Designing a nanobody against adenosylcobinamide kinase

An aspartate at the end of a helix marks this site on adenosylcobinamide kinase from Bacillota, next to a loop bearing a leucine and an isoleucine. All structures and binding effects here are computed, so experiments might show something different.

Target sequence: MVLVIGGTGSGKLDYVKSLGYSQEEIADGLIDGRSVVYHLQNIVFDDPDRAPELLDVLLEKEVVVCDEVGSGIIPLSARERQAREATGRLCIQLAKHASRVVRLVCGIPTVIKG

Starting nanobody sequence: QVQLQESGGGLVQAGGSLRLSCAASGNISRILFMGWYRQAPGKEREFVAGIGNIITGYADSVKGRFTISRDNAKNTVYLQMNSLKPEDTAVYYCAAYLLSDKKEYWGQGTQVTVSS

This is the structural model for those sequences.
Amino acid sequence: MVLVIGGTGSGKLDYVKSLGYSQEEIADGLIDGRSVVYHLQNIVFDDPDRAPELLDVLLEKEVVVCDEVGSGIIPLSARERQAREATGRLCIQLAKHASRVVRLVCGIPTVIKG
Amino acid sequence: QVQLQESGGGLVQAGGSLRLSCAASGNISRILFMGWYRQAPGKEREFVAGIGNIITGYADSVKGRFTISRDNAKNTVYLQMNSLKPEDTAVYYCAAYLLSDKKEYWGQGTQVTVSS
Repeated sequence: MVLVIGGTGSGKLDYVKSLGYSQEEIADGLIDGRSVVYHLQNIVFDDPDRAPELLDVLLEKEVVVCDEVGSGIIPLSARERQAREATGRLCIQLAKHASRVVRLVCGIPTVIKG
Repeated sequence: QVQLQESGGGLVQAGGSLRLSCAASGNISRILFMGWYRQAPGKEREFVAGIGNIITGYADSVKGRFTISRDNAKNTVYLQMNSLKPEDTAVYYCAAYLLSDKKEYWGQGTQVTVSS
């Protein structure tokens, strides 16, 4: 499994497509039979308490894409804070087990693991 | 395991509306996401709409025209299809993704035909 991370609008979708994945292969904001999971942070927001249970299914995917959230002093709801924390914990476990981790900054991919 | 039964398909004129239903039974507490997919003759199956706990998602081609909703008391997911077009003609499938099984379960499909 390849983990792709980066800020909102950092070029993650274009990078995934450059690997040869079509739009039809990309599951956006949900998990189904498709091989690429996009917007993982939205899936965690849907049910933050369930996030740890997603690890095993996500590790069987070809690519998992998640926003890298740099939290400043922006006020968040309790649910938003819980989801952000759960996403961070899940991404640590994903990166630990991923064969490759790629970080996007300004459209530039950097392999940080693998 | 889950069993899915679709209903509500049929023939409708362009501009009309239909409401599809998908009743789920079995290990329904294990469902991560439910959704609607469709397949026109000679085409690949495509995502239409999906629903999780609180989030919904739509394919661009149906956004603003179709609405997915759920009745938890009946374990039923609905697809309200408005402003139907001939290109919406397809067999519509309900699907449920079970986390424990790491796979989708599918209904048998219901035909939707939109005449011009």

Numbering runs sequentially along each chain, not by an antibody scheme. Initially, the binder's CDR2 backbone hydrogen-bonds to that aspartate, target Asp46, while CDR1 covers target Leu30 and Ile31, and CDR3 lies along the target helix carrying Val57. Each candidate makes swaps in the incumbent, the best binder so far, and is compared with it.

What happens on swapping Ile55 to Leu in CDR2?

Result: Predicted affinity is about the same, so the incumbent stays. Leucine keeps the backbone bond to target Asp46 and reaches target Gly29 and Asn42, but binder Ile54 loses its packing against target Phe45 and Asp46, perhaps cancelling the gain.

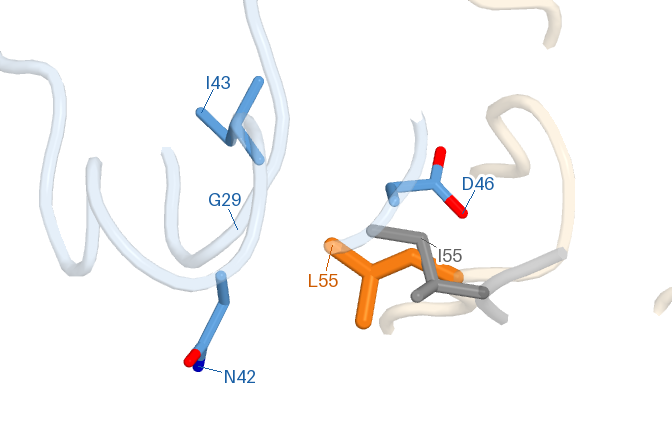
Ile55 to Leu, with the old side chain gray, the new one orange, and target Gly29, Asn42, Ile43 and Asp46 blue. Here and below, any dashes link polar atoms that lie close in one sampled model; the text goes by what most predictions agree on, which may be fewer bonds.

How does Gly52 to Gln in CDR2 fare?

Result: The candidate is predicted to bind worse. Glycine only grazes target Asp46, whereas glutamine meets target Leu30 and hydrogen-bonds to the target Ile31 backbone. Binder Asn53 trades its backbone bond to Asp46 for another hydrogen bond, and binder Phe33 loses target Ile31, suggesting that the added bulk disturbs its neighbors.

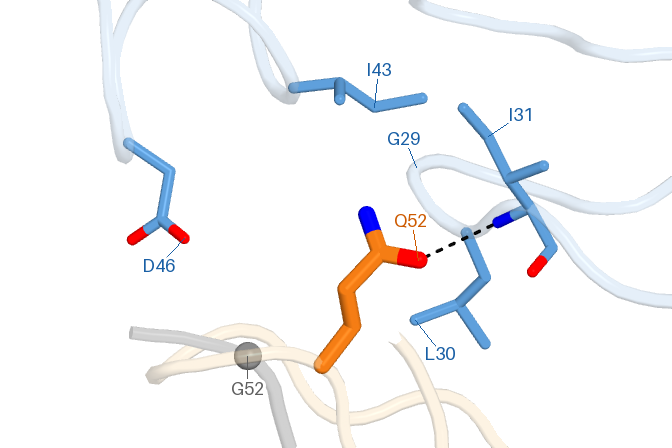
Gly52 to Gln, with target Leu30, Ile31 and Asp46.

What about Phe33 to Ile in CDR1?

Result: Predicted affinity decreases. The ring spans target Leu30, Ile31 and Ile43, while isoleucine reaches only Leu30, probably leaving this hydrophobic patch less well covered.

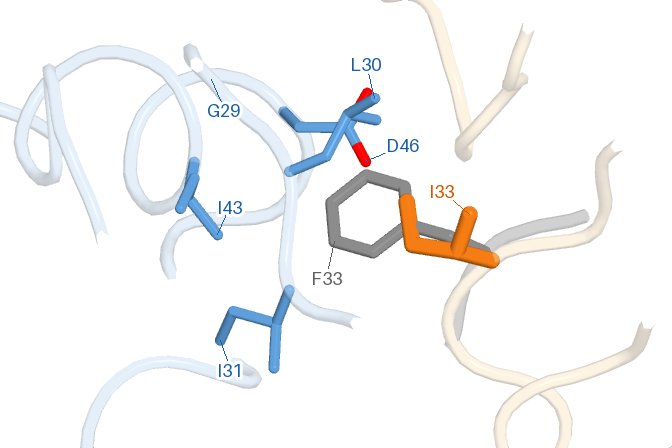
Phe33 to Ile, with target Leu30, Ile31 and Ile43.

What if Ile54 to Phe in CDR2 accompanies Tyr97 to Phe in CDR3?

Result: Predicted binding is essentially unchanged, and neither swap is kept. Position 54 retains its backbone bond to target Asp46, but its packing shifts from target Phe45 and Asp46 to Arg79. Without its hydroxyl, the ring at 97 keeps target Asp32 and loses target Ile31 and Val57.

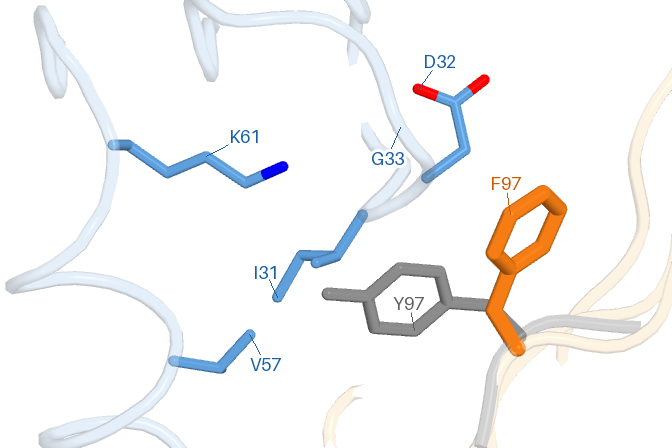
Tyr97 to Phe, with target Ile31, Asp32 and Val57.

What does Asn53 to Ser do in CDR2?

Result: This swap is predicted to diminish binding greatly. Serine still bonds to target Asp46 through its own backbone, but lacks asparagine's packing there and its hydrogen bond to the Asp46 backbone. It is probably too short to replace them.

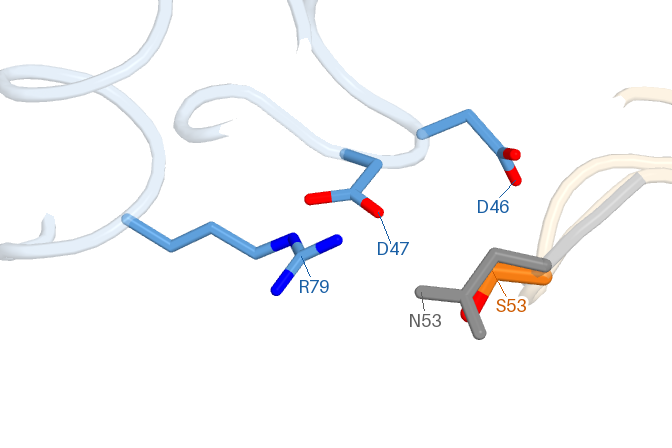
Asn53 to Ser, with target Asp46, Asp47 and Arg79.

How do Ile55 to Leu and Tyr97 to Phe behave together?

Result: Predicted affinity increases, making this the incumbent. Leu55 again adds target Gly29 and Asn42, and Phe97 keeps only target Asp32. Elsewhere, the binder Ile31 backbone gains a hydrogen bond to target Arg50, and binder Tyr37 settles against Asp32. Each swap has appeared in a neutral candidate, so the benefit may depend on the pairing.

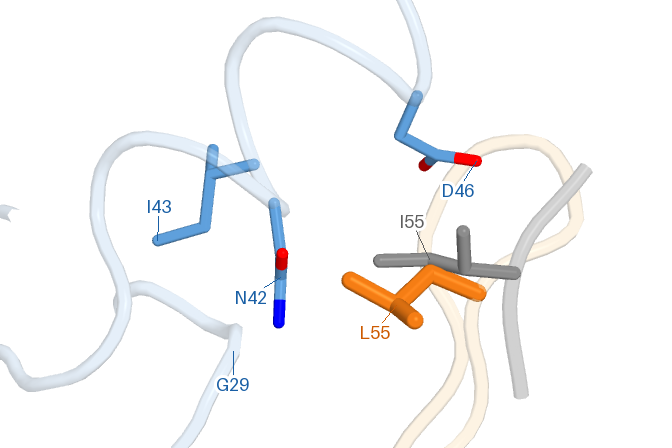
Ile55 to Leu, with target Gly29, Asn42 and Asp46.

What follows from Phe33 to Leu?

Result: Predicted binding is weaker. Leucine holds target Leu30 but loses target Ile31 and Ile43, and the binder's backbone bond to target Arg50 disappears. Hydrophobic character alone seems insufficient here.

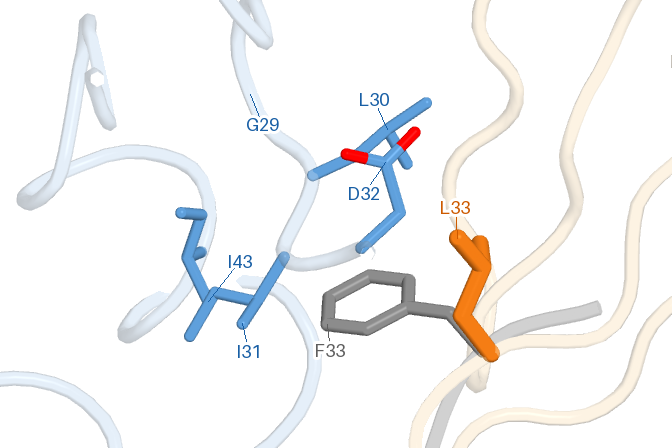
Phe33 to Leu, with target Leu30, Ile31 and Ile43.

What about Phe33 to Tyr with Phe97 to Trp?

Result: Predicted affinity is far lower. Tyr33 hydrogen-bonds to the backbone of target Ile31 and Asp32 but gives up target Leu30 and Ile43, while Trp97 extends from Asp32 to target Gly33. The larger rings may crowd this loop, though their effects cannot be separated.

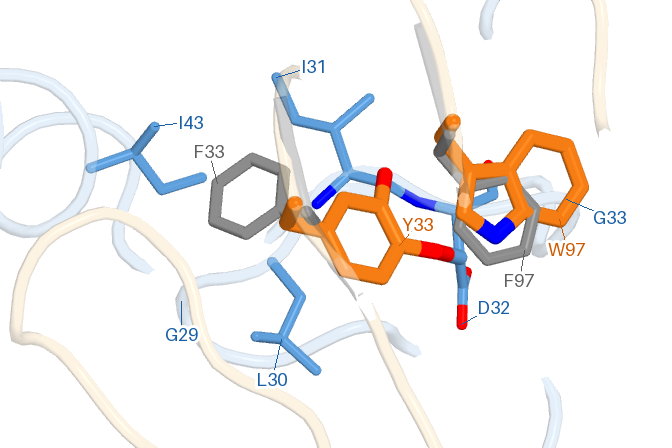
Phe33 to Tyr and Phe97 to Trp, with target Leu30, Ile31, Asp32 and Gly33.

How does Gly57 to Ser in CDR2 fare?

Result: The candidate is predicted to bind better and becomes the incumbent. Glycine has no lasting contact, whereas serine hydrogen-bonds to the backbone of target Asp28, in a strand. Other contacts are unchanged, so this bond plausibly explains the gain.

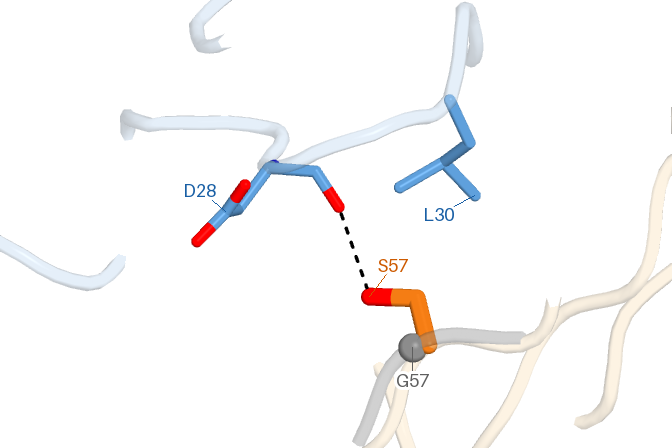
Gly57 to Ser, with target Asp28 and Leu30.

What happens with Phe97 to Thr?

Result: Predicted affinity decreases. Threonine touches target Ile31 and hydrogen-bonds to its backbone, but this apparently does not repay losing the ring's broad contact with target Asp32.

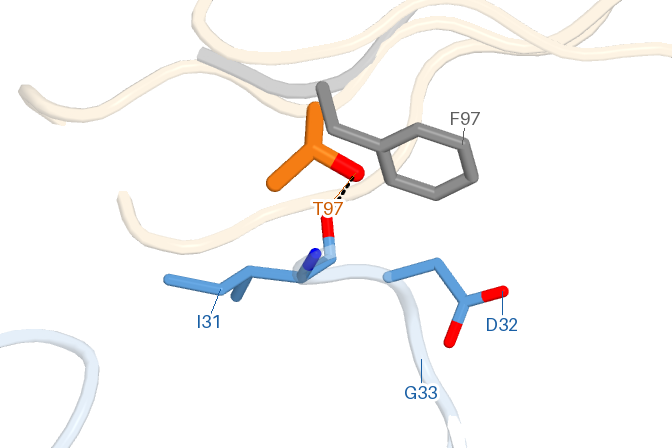
Phe97 to Thr, with target Ile31, Asp32 and Gly33.

What does Gly52 to His do?

Result: Predicted binding is much weaker. Histidine turns a glancing contact with target Asp46 into a hydrogen bond, while binder Tyr37 loses its packing against target Asp32. These contacts hardly explain so large a drop, but together with the glutamine result it suggests that CDR2 needs glycine's small size or flexibility here.

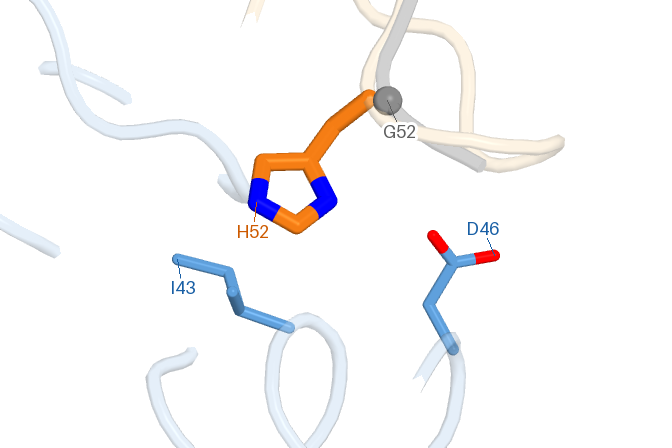
Gly52 to His, with target Ile43 and Asp46.

How does Phe33 to Leu fare with Ser57 in place?

Result: It is again predicted to bind worse. Target Ile31 and Ile43 are lost as before, and binder Leu32 also parts from target Leu54.

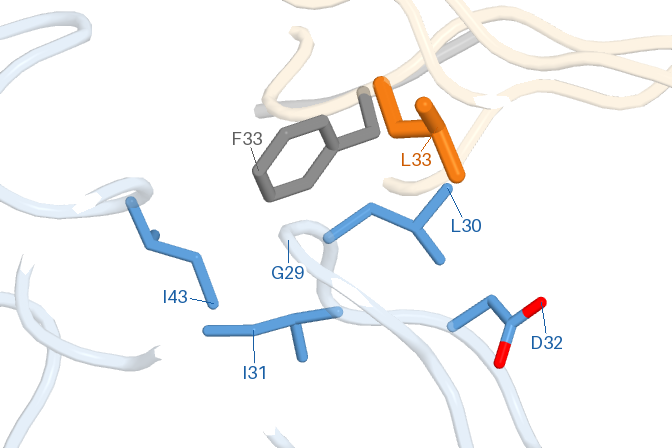
Phe33 to Leu, with target Leu30, Ile31 and Ile43.

What about Arg30 to Met in CDR1?

Result: Predicted affinity holds steady, and the incumbent stays. Arginine merely brushes target Arg50, and methionine only skims Arg50 and Glu53, so the charge at this peripheral position seems to matter little.

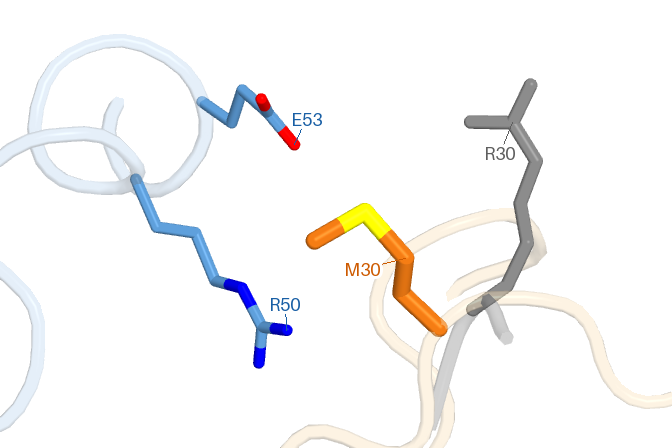
Arg30 to Met, with target Arg50 and Glu53.

What if the binder's CDR1 takes both Ile31 to Gln and Leu32 to Lys?

Result: The pair is predicted to diminish binding. Gln31 lies against target Arg50 and Glu53, exchanging the backbone bond to Arg50 for a hydrogen bond to Glu53. Lys32 finds no stable partner, whereas leucine nestled against target Ile31 and Leu54. A charge probably suits that nonpolar surface poorly, although neither swap is tested alone.

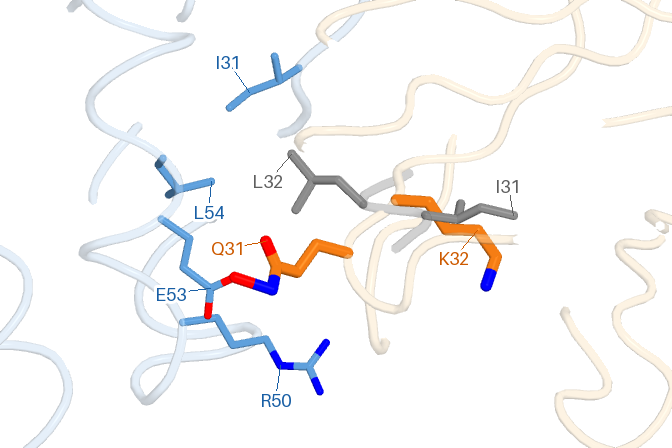
Binder Ile31 to Gln and Leu32 to Lys, with target Ile31, Arg50, Glu53 and Leu54.

What comes of Ser29 to Leu in CDR1?

Result: Predicted binding is much the same, so serine stays. Either side chain makes only marginal contact with target Arg50, leaving little for leucine to bury.

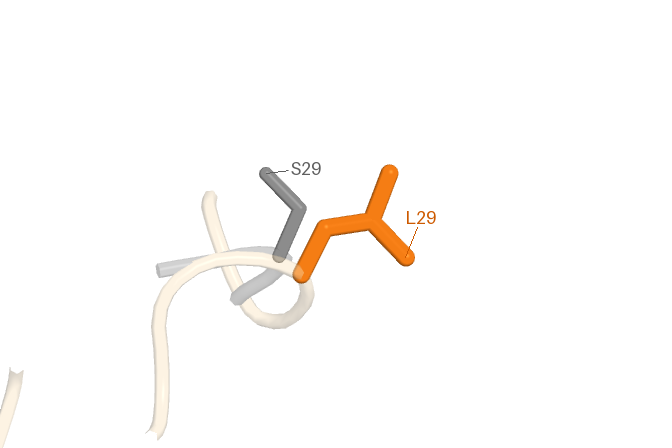
Ser29 to Leu, with no target residue near enough to draw.

How does Phe33 to Thr fare?

Result: Predicted affinity is higher, and this candidate becomes the incumbent. Threonine gives up the ring's packing against target Ile31 and Ile43, but keeps Leu30 and hydrogen-bonds to the target Ile31 backbone. Binder Phe97 now reaches target Ile31 and Gly33, and binder Ser57 meets Leu30. The advantage may lie in combining that bond with the Leu30 contact: isoleucine and leucine lack the former, and tyrosine, in its paired candidate, lacks the latter.

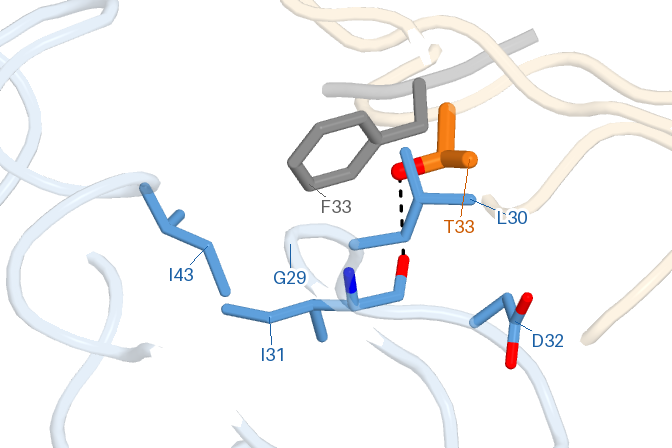
Phe33 to Thr, with target Leu30, Ile31 and Ile43.

What happens when Gly50 to Ile joins Ser57 to Gly in CDR2?

Result: Predicted affinity decreases sharply. Ile50 presses against target Leu30, which glycine scarcely reached, but Gly57 loses both Leu30 and the bond to the target Asp28 backbone. Binder Thr33 also loses Leu30. Crowding and the missing bond may both contribute.

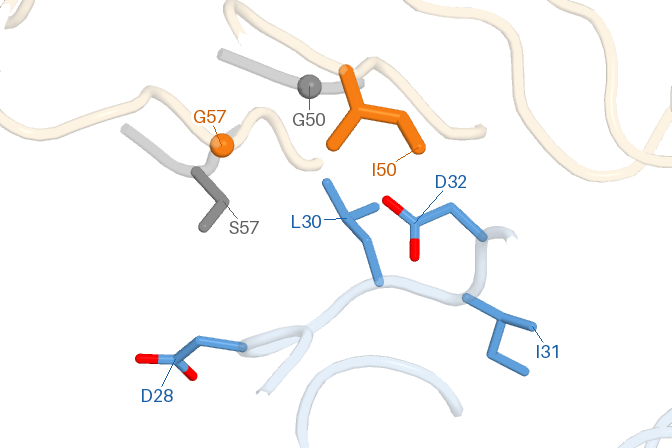
Gly50 to Ile and Ser57 to Gly, with target Asp28, Leu30 and Ile31.

The best design overall carries Phe33 to Thr, Ile55 to Leu, Gly57 to Ser and Tyr97 to Phe. It is predicted to bind far better than the starting nanobody, with a confidently modelled interface.

Final sequence: QVQLQESGGGLVQAGGSLRLSCAASGNISRILTMGWYRQAPGKEREFVAGIGNILTSYADSVKGRFTISRDNAKNTVYLQMNSLKPEDTAVYYCAAFLLSDKKEYWGQGTQVTVSS

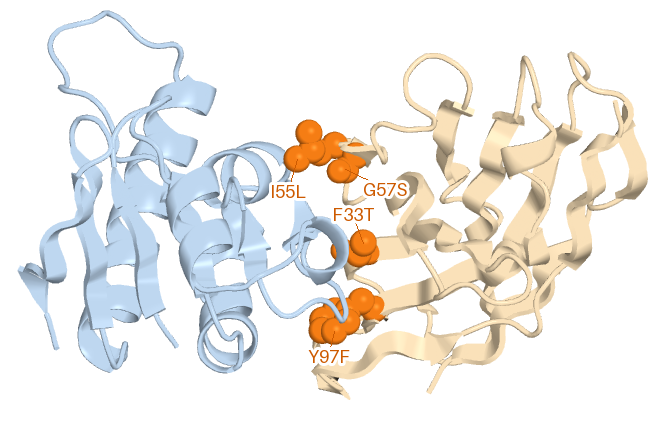
The final complex, with the target pale blue, the binder pale orange and the side chains that differ from the start as orange spheres.

What does this target want from a binder? The predictions favor a CDR2 whose backbone at 53 to 55 grips target Asp46, with asparagine at 53, and leucine at 55 paired with phenylalanine at 97 in CDR3. They favor small hydroxyl side chains at binder 33 and 57, which bond to the target backbone while touching its Leu30. Binder Leu32, Phe97 and Leu99 supply nonpolar cover for target Ile31, Leu54 and Val57, and binder Lys102 forms a salt bridge with target Glu60, though 99 and 102 are never varied.

The predictions argue against bulk at binder 52, serine at 53, leucine or isoleucine at 33 and threonine at 97. Paired swaps also cast doubt on a charge at 32, bulk at 50 and larger rings at 33 and 97. Throughout, a new hydrogen bond seems to raise predicted affinity only when the surrounding packing is preserved or replaced.